Q: The target is the PTS glucose transporter subunit IIB from Mycoplasmatota.

Target sequence: MTGKNKFKYYFLLISTFGLIKLRWKKYRQTEVKNKLTVKEQIDFDINELIQFLGGKDNITNTIATYSKIKISFKDKSLIQSKKIQTLNGVSGMVLQSQSITLVVGNNAKYIEQLLKEA

Starting minibinder: DELEEAIKQLLSLLIENLEEAIKDGEDIKSMTVSFKKHGISLDLIEDGDYIRLYVNYKGKRRLIEKSSSTFKFDEEELFKLILKAVQQ

This is the structural model for those sequences.
């Protein structure tokens, strides 16, 4: 049941959400303006973020998208998600089994660079 | 009001990240969406043949929706269900 049922699930999600997204546009955090005001400063210590992510060795990939940064990791048990939410400039969080996405505003690309260089 | 706006933003963030995961072909086992400001979060959990959406608010976890293979997200309906659940 898993393969075919998941395809139906995805199809229903896509067909239902397209029009709804247009109505909720003003409530979304993915404002186009974030690319116009990119700052090369962050309001938290990048080393604390790395520590709360379980250390450099737990991080497998980072991708900045819009005002969000998706960080892939090996071991979810090492992620201190409550502490990550206390960081200044992190306004929202999406935690999945092997990744965490942080809503960080116009600093997303800069944070991606800092994590890749660490 | 601020709570209603937070619920709308959480749903938007959940839907956006679900669409991205589907587009990338990711297997969605669980997804938790939360905002710092309001102490509210949504959990979407796949366990076997069912998908469950929970809201967590003020230390209480409530089931919003349980679905099987033909899951249908109506954002307006989900908003109303979540709002009702957090107001109890």
């Amino acid at each position: 049941m898993t393969g075919k049922n998941k395809f139906k699930y995805y199809f229903l999600l896509i067909s239902t959400f397209g029009l709804i997204k247009l109505r909720w546009k003003k409530y979304r955090q993915t404002e186009v303006k974030n690319k116009l005001t990119v700052k090369e400063q962050i309001d938290f210590d990048i080393n604390e973020l790395i520590q709360f992510l379980g250390g450099k060795d737990n991080i497998t990939n980072t991708i900045a998208t819009y005002s969000k940064i998706k960080i892939s990791f090996k071991d979810k048990s090492l992620i201190q998600s409550k502490k990550i939410q206390t960081l200044n400039g992190v306004s929202g969080m999406v935690l999945q089994s092997q990744s965490i996405t942080l809503v960080v505003g116009n600093n997303a690309k800069y944070i991606e660079q800092l994590l890749k260089e660490a | 009001d601020e709570l209603e706006e937070a619920i709308k933003q959480l749903l938007s963030l959940l839907i956006e990240n679900l669409e991205e995961a589907i587009k990338d072909g990711e297997d969605i086992k669980s997804m938790t969406v939360s905002f710092k400001k309001h102490g509210i979060s949504l959990d979407l959990i796949e366990d076997g043949d069912y998908i469950r959406l929970y809201v967590n608010y003020k230390g209480k976890r409530r089931l919003i929706e349980k679905s099987s293979s033909t899951f249908k997200f109506d954002e307006e309906e989900l908003f109303k269900l979540i709002l009702k659940a957090v107001q109890q």

All structures and binding outcomes here are computational predictions, not measurements.

Might the N17Q mutant be expected to bind the target more poorly?

A: No; it is predicted to bind better, and becomes the current lead. Both amides, in the binder's first helix, rest against target V94. As the pose shifts, binder L13 moves from target V103 to K68, and binder E20 loses its salt bridge to that lysine. Glutamine's extra reach may help, but the contacts give no clear reason.

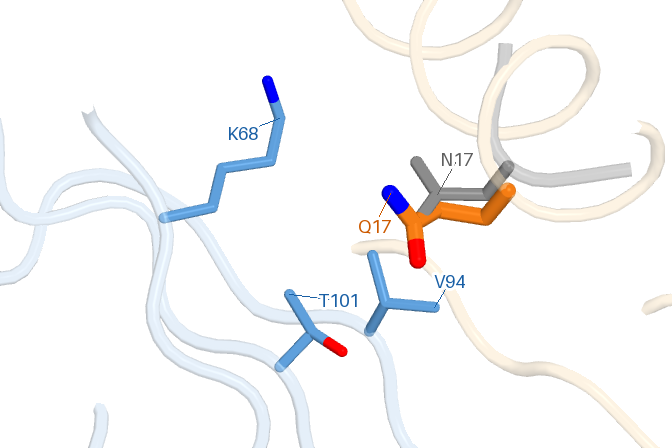
N17Q with target K68, V94 and T101, showing the old side chain in gray, the new in orange and target residues in blue. These views use one predicted model apiece and draw its polar contacts as dashes; a bond that most other predictions lack is treated as absent in the text.

Q: Would you label the A21L, M31V and K80E mutant a gain, a loss or neutral for binding?

A: A predicted gain, so all three join the current lead. In the first helix, A21 only grazes target Q96, whereas leucine reaches the hydrophobic target V94. In the first strand, M31 lies against target V94 and Q96, while the shorter valine just brushes L95 and Q96. Position 80, in the second helix, has no lasting contact either way. Binder S30 gains a backbone hydrogen bond to target K76 and binder T32 meets target M93, while binder L13 and E16 lose contacts. Leucine may take over from methionine at V94, but no mutation can be credited alone.

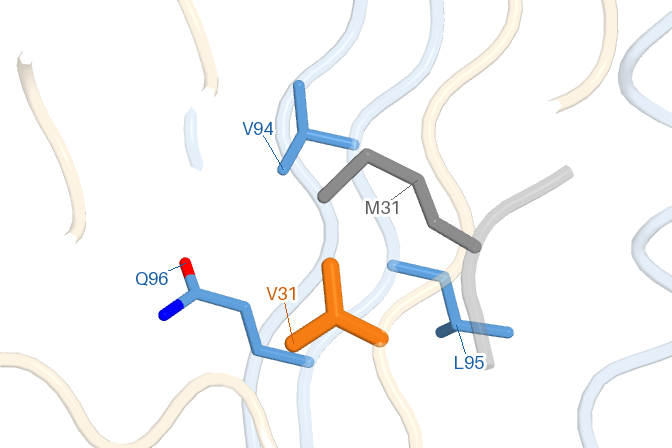
M31V with target V94, L95 and Q96.

Q: Hypothetically, would E26M, I51V and F73L make binding worse or better?

A: Far worse, by prediction, so the current lead stays. Loop residue E26 hydrogen-bonds to target Q96, which methionine hardly reaches. In another loop, F73 leans on target F11, a contact leucine loses. Position 51, in the third strand, makes no stable contact before or after. Losing either the polar bond or the aromatic pairing could be responsible.

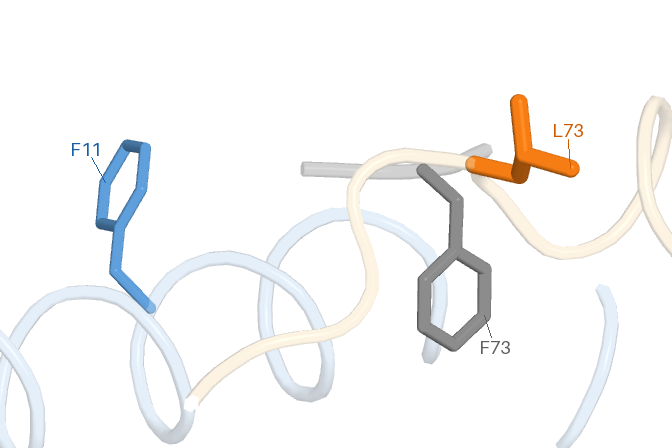
F73L with target F11.

Q: I15R with S34F: good idea or bad idea for binding?

A: Good idea; predicted affinity rises, and both enter the current lead. In the first helix, arginine reaches target L13, where I15 has no steady partner. In the first strand, phenylalanine gives up serine's hydrogen bond to target Q85 but still lies against Q85 and M93, keeping the backbone bond to M93. The ring may cover those side chains more fully, though its share can't be separated from arginine's. Binder V31 also settles against target Q96, and binder K36 loses a bond to the backbone of target L87.

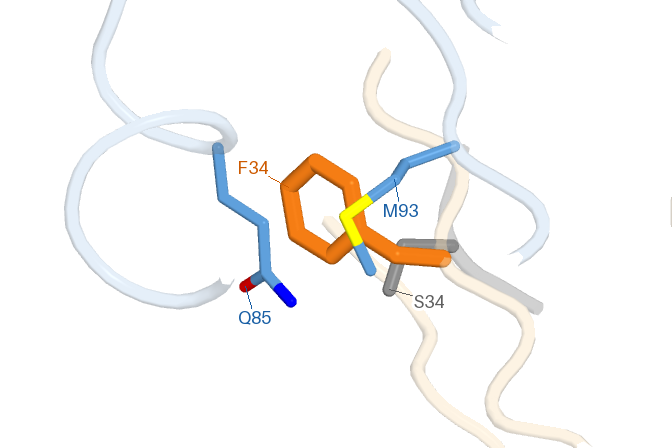
S34F with target Q85 and M93.

Q: Q17L: keep or toss, binding-wise?

A: Toss; modelled binding worsens sharply. Glutamine touches target V94, and leucine adds target K68 and V103, while binder E16 and E20 form salt bridges with K68. However, binder S30 and V31 lose their contacts, and binder T32 loses its backbone bond to target L95. The helix seems to gain its grip at the expense of the strand pairing.

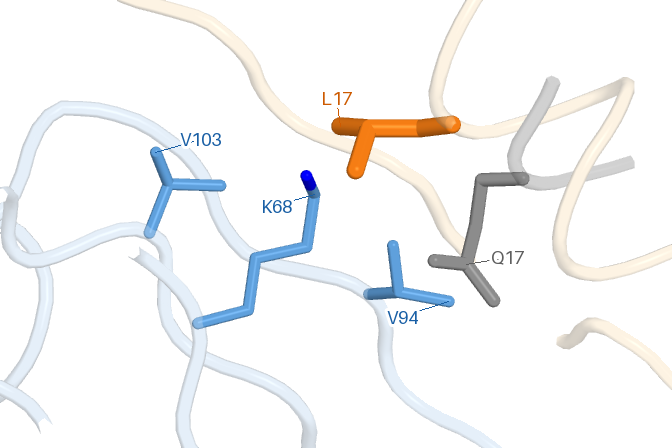
Q17L with target K68, V94 and V103.

Q: Might F35V be expected to weaken binding?

A: Yes, poorer binding is expected, so F35 stays. This first-strand ring lies over target G92, whereas valine only skims S91 and G92. Glycine has no side chain, so a large residue probably fills space that valine leaves open. The binder's first helix picks up contacts, but its E26 and S30 lose their bonds to target Q96 and K76.

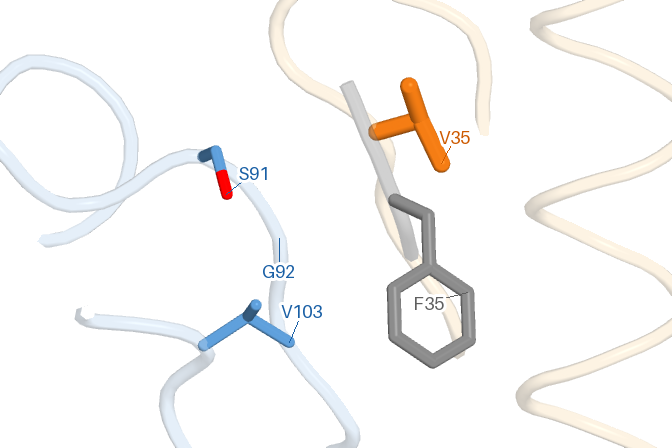
F35V with target S91, G92 and V103.

Q: Gain, loss or neutral for the mutant with Q17E, I28A and S30T?

A: A large predicted loss, and none is kept. Glutamate at 17 still touches target V94 and adds a salt bridge to target K68. In the binder's loop, position 28 has no regular partner in either form, and threonine at 30 preserves the backbone bond to target K76. The pose moves, but these contacts don't explain the drop.

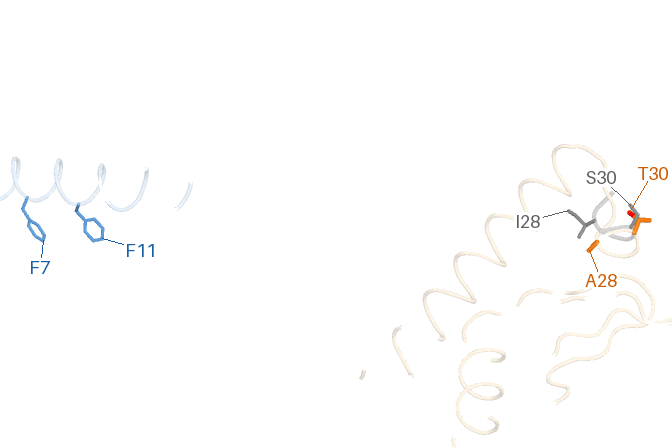
S30T and I28A with target F7 and F11.

Q: Would V31E, F34N, T70K and K72D together make this binder worse or better?

A: Much worse in the prediction, so all are dropped. The mutant cannot be placed reliably, leaving its contacts unknown. In the current lead, V31 meets target Q96 and F34 covers target Q85 and M93; of the loop residues, T70 has no stable contact and K72 grazes target Y10. Making two hydrophobic strand residues polar plausibly removes useful packing.

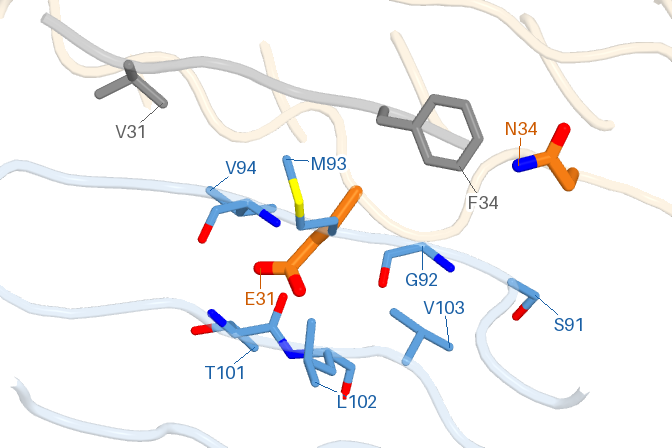
F34N and V31E, laid onto the earlier design's pose, with target S91 to V94 and T101 to V103.

Q: Is E20A a good idea or a bad one for binding?

A: Bad idea; computed binding drops steeply, and E20 stays. Neither residue holds a steady target contact from this first-helix position here. In the shifted pose, binder L21 replaces V31 against target Q96, and binder F34 reaches target G92. Those small changes leave the loss unexplained.

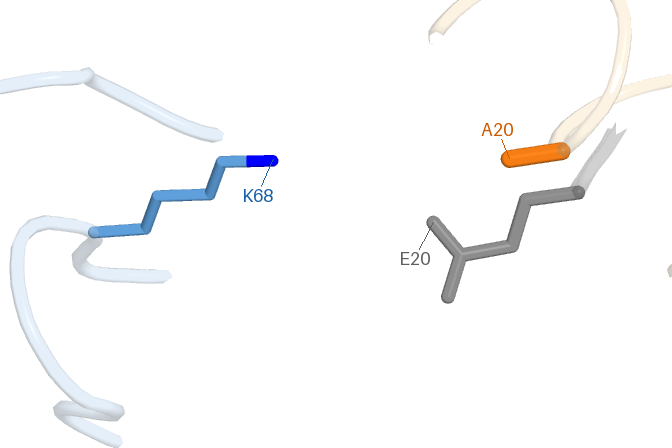
E20A with target K68.

Q: Keep or toss K29M?

A: Toss; binding is predicted to be far weaker. The loop lysine has no lasting contact, while methionine nestles against target K76, Q96 and S97 and forms a backbone bond with target L95. Binder L21, E26 and D27 gain contacts too. Yet binder T32 loses its own bond to L95, and binder S30 and V31 lose their partners. Q17L causes the same three losses, suggesting that this arrangement matters more than added contacts.

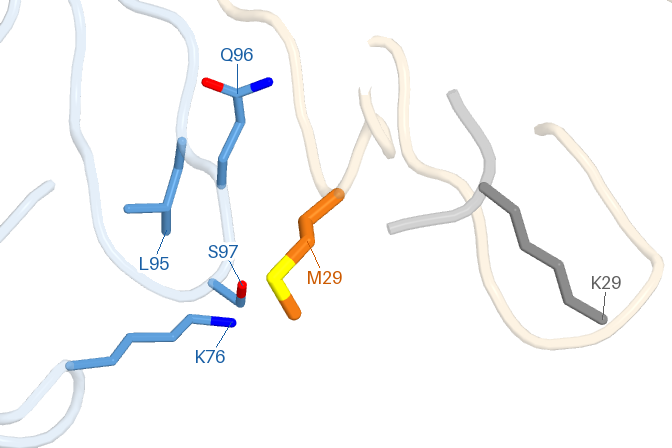
K29M, with the old binder laid onto the new pose, beside target K76, L95, Q96 and S97.

Q: Might the E19F and G25A mutant bind more poorly?

A: Yes, much poorer binding is expected, and the current lead stands. E19, in the first helix, touches target L13, but phenylalanine finds no steady partner. Loop position 25 has none either way. Binder E26 and S30 lose their bonds to target Q96 and K76. Glycine may allow a loop shape that alanine resists, though neither mutation is tested alone.

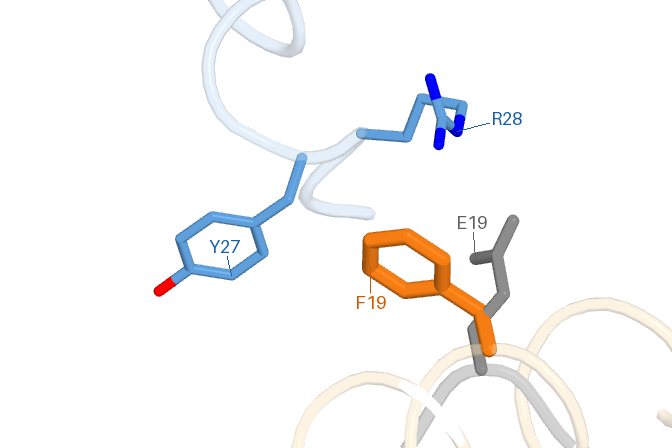
E19F, with the old binder laid onto the new pose, beside target Y27 and R28.

Q: How would you label S30E, V33I, E75Y and F79Y together: gain, loss or neutral?

A: A modelled gain, and all four pass into the current lead. Glutamate at 30 retains the backbone bond to target K76. In the first strand, isoleucine at 33 sits against target V94 as valine does, perhaps more snugly with its extra carbon. Positions 75 and 79, in the second helix, have no persistent contact before or after, and binder V31 slips off target Q96. The contacts don't single out a cause.

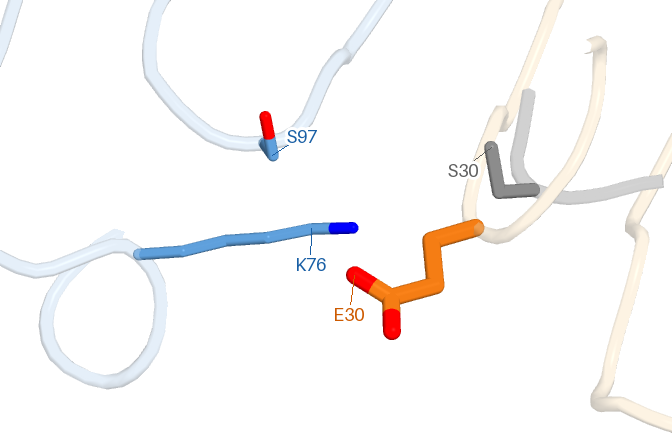
S30E with target K76 and S97.

Q: Hypothetically, is binding worse or better with Q17K, T32L, F34N and F35Q?

A: Predicted to be far worse, so none carries forward. No dependable pose emerges. In the current lead, Q17 touches target V94, T32 meets target M93 and L95, and the two phenylalanines cover target Q85, G92 and M93 between them. Replacing both rings with amides probably strips packing from the strand, and lysine might be repelled by target K68.

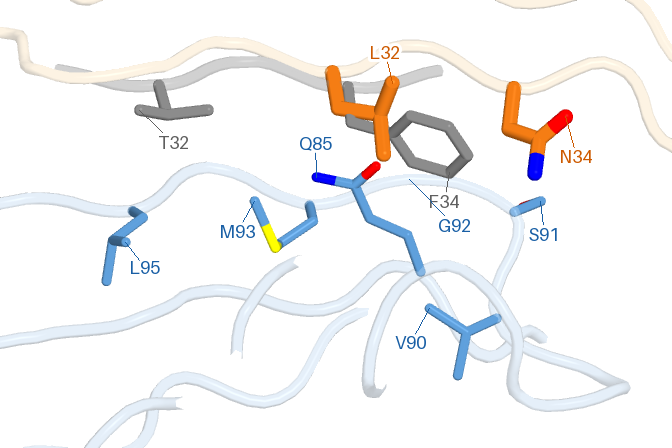
T32L and F34N, laid onto the earlier design's pose, with target Q85, V90 to M93, and L95.

Q: E20Q, F34H and K72N: good idea or bad?

A: Neither, really. Predicted binding holds about steady, and the current lead is unchanged. In that design E20 again forms a salt bridge with target K68, which glutamine loses. Histidine at 34 keeps the contacts with target Q85 and M93 but not G92, and loop position 72 stays without a partner. New polar contacts from binder Q17, E26 and D27 may offset the losses.

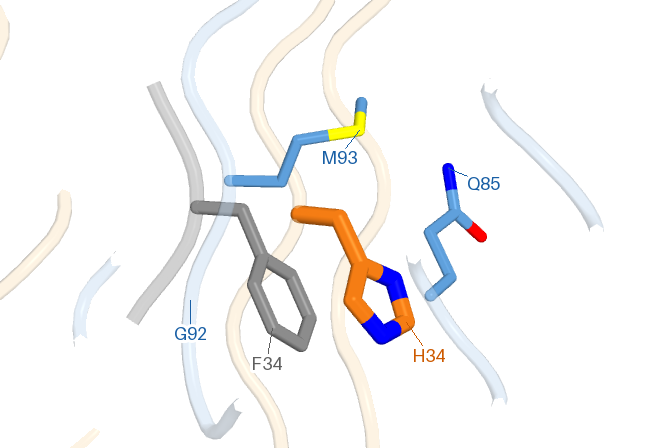
F34H with target Q85, G92 and M93.

Q: E16D, K29Q and R61Y: keep or toss?

A: Toss; expected binding falls greatly, and the pose is too uncertain to read. Neither E16 in the first helix nor K29 in the loop has a stable contact in the current lead. R61, in the fourth strand, lies near target K82, so removing its positive charge could ease repulsion. The old contacts therefore don't account for the result.

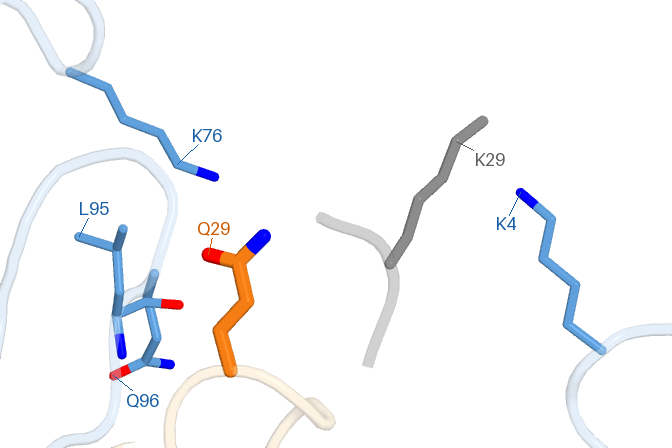
K29Q, laid onto the earlier design's pose, with target K4, K76, L95 and Q96.

Q: Should E19Q, L21S and F34Y be expected to make binding poorer?

A: Yes, far poorer by prediction, so they are set aside. Position 19 has no steady contact in either form, and serine at 21 loses leucine's light touch on target Q96. Tyrosine at 34 retains target Q85 and M93 but loses G92. Histidine loses G92 too in a neutral mutant, so that alone is an unlikely cause. The added hydroxyl may fit badly, or serine may weaken the binder's helix.

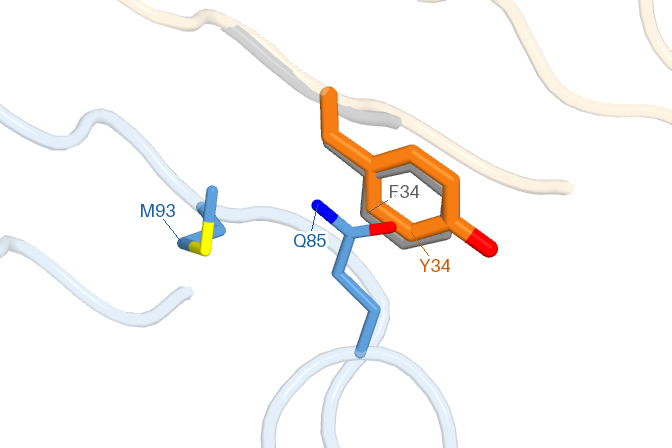
F34Y, with the old binder laid onto the new pose, beside target Q85 and M93.

Q: Is E20K a gain, a loss or neutral?

A: Neutral in the prediction, and the current lead keeps E20. The salt bridge to target K68 disappears and lysine finds no replacement, so the bridge looks dispensable. Given alanine's poor showing in an earlier background, side-chain length may matter more here than charge.

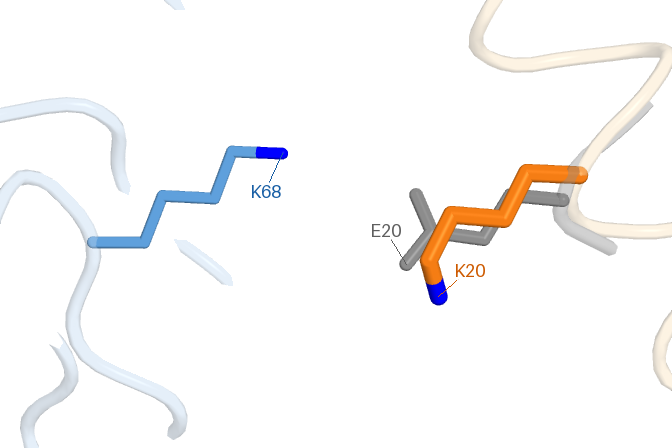
E20K with target K68.

Q: Would Q17N, F34I and S69G leave binding worse or better?

A: Worse, as modelled, so they are not adopted. Asparagine at 17 exchanges packing against target V94 for a hydrogen bond to target K68. Isoleucine at 34 holds target Q85 and M93 but loses G92, and loop position 69 has no firm contact either way. This fits the earlier preference for glutamine over asparagine, though the other mutations may contribute.

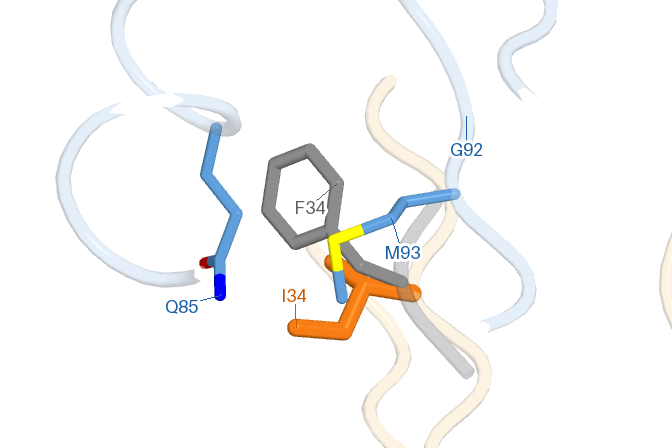
F34I with target Q85, G92 and M93.

Q: Which design is best overall?

A: The current lead, carrying I15R, N17Q, A21L, S30E, M31V, V33I, S34F, E75Y, F79Y and K80E. It is predicted to bind far better than the starting design, with a confidently modelled interface.

Final sequence: DELEEAIKQLLSLLREQLEELIKDGEDIKEVTIFFKKHGISLDLIEDGDYIRLYVNYKGKRRLIEKSSSTFKFDYEELYELILKAVQQ

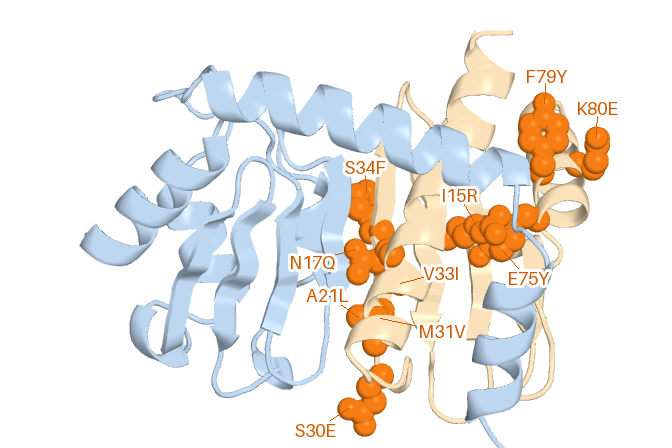
The whole final complex, with the target pale blue, the binder pale orange and side chains that differ from the start as orange spheres.

Q: What does this target want from a binder?

A: The predictions favor a strand paired with the target's own, with backbone bonds from binder T32, F34 and K36 to target L95, M93 and S91. Along it, they favor a large ring at 35 over target G92. The best design also places a branched hydrophobic residue at 33 against target V94 and phenylalanine at 34 over target Q85 and M93, though both arrive with other mutations. Histidine at 34 appears tolerable in one combination.

Around the strand, they favor glutamine at 17 against target V94 over asparagine or leucine, and perhaps a long polar side chain at 20. Hydrogen bonds flank the pairing: binder E26 to target Q96, the backbone bond between binder position 30 and target K76, and binder K36 to the backbone of target Q85 and V90.

They argue against shrinking binder F35, putting alanine at 20, or combining mutations that replace the strand's rings with amides. They also disfavor extra hydrophobic contacts from the helix or loop when these pull binder positions 30 to 32 away from target K76, Q96 and L95.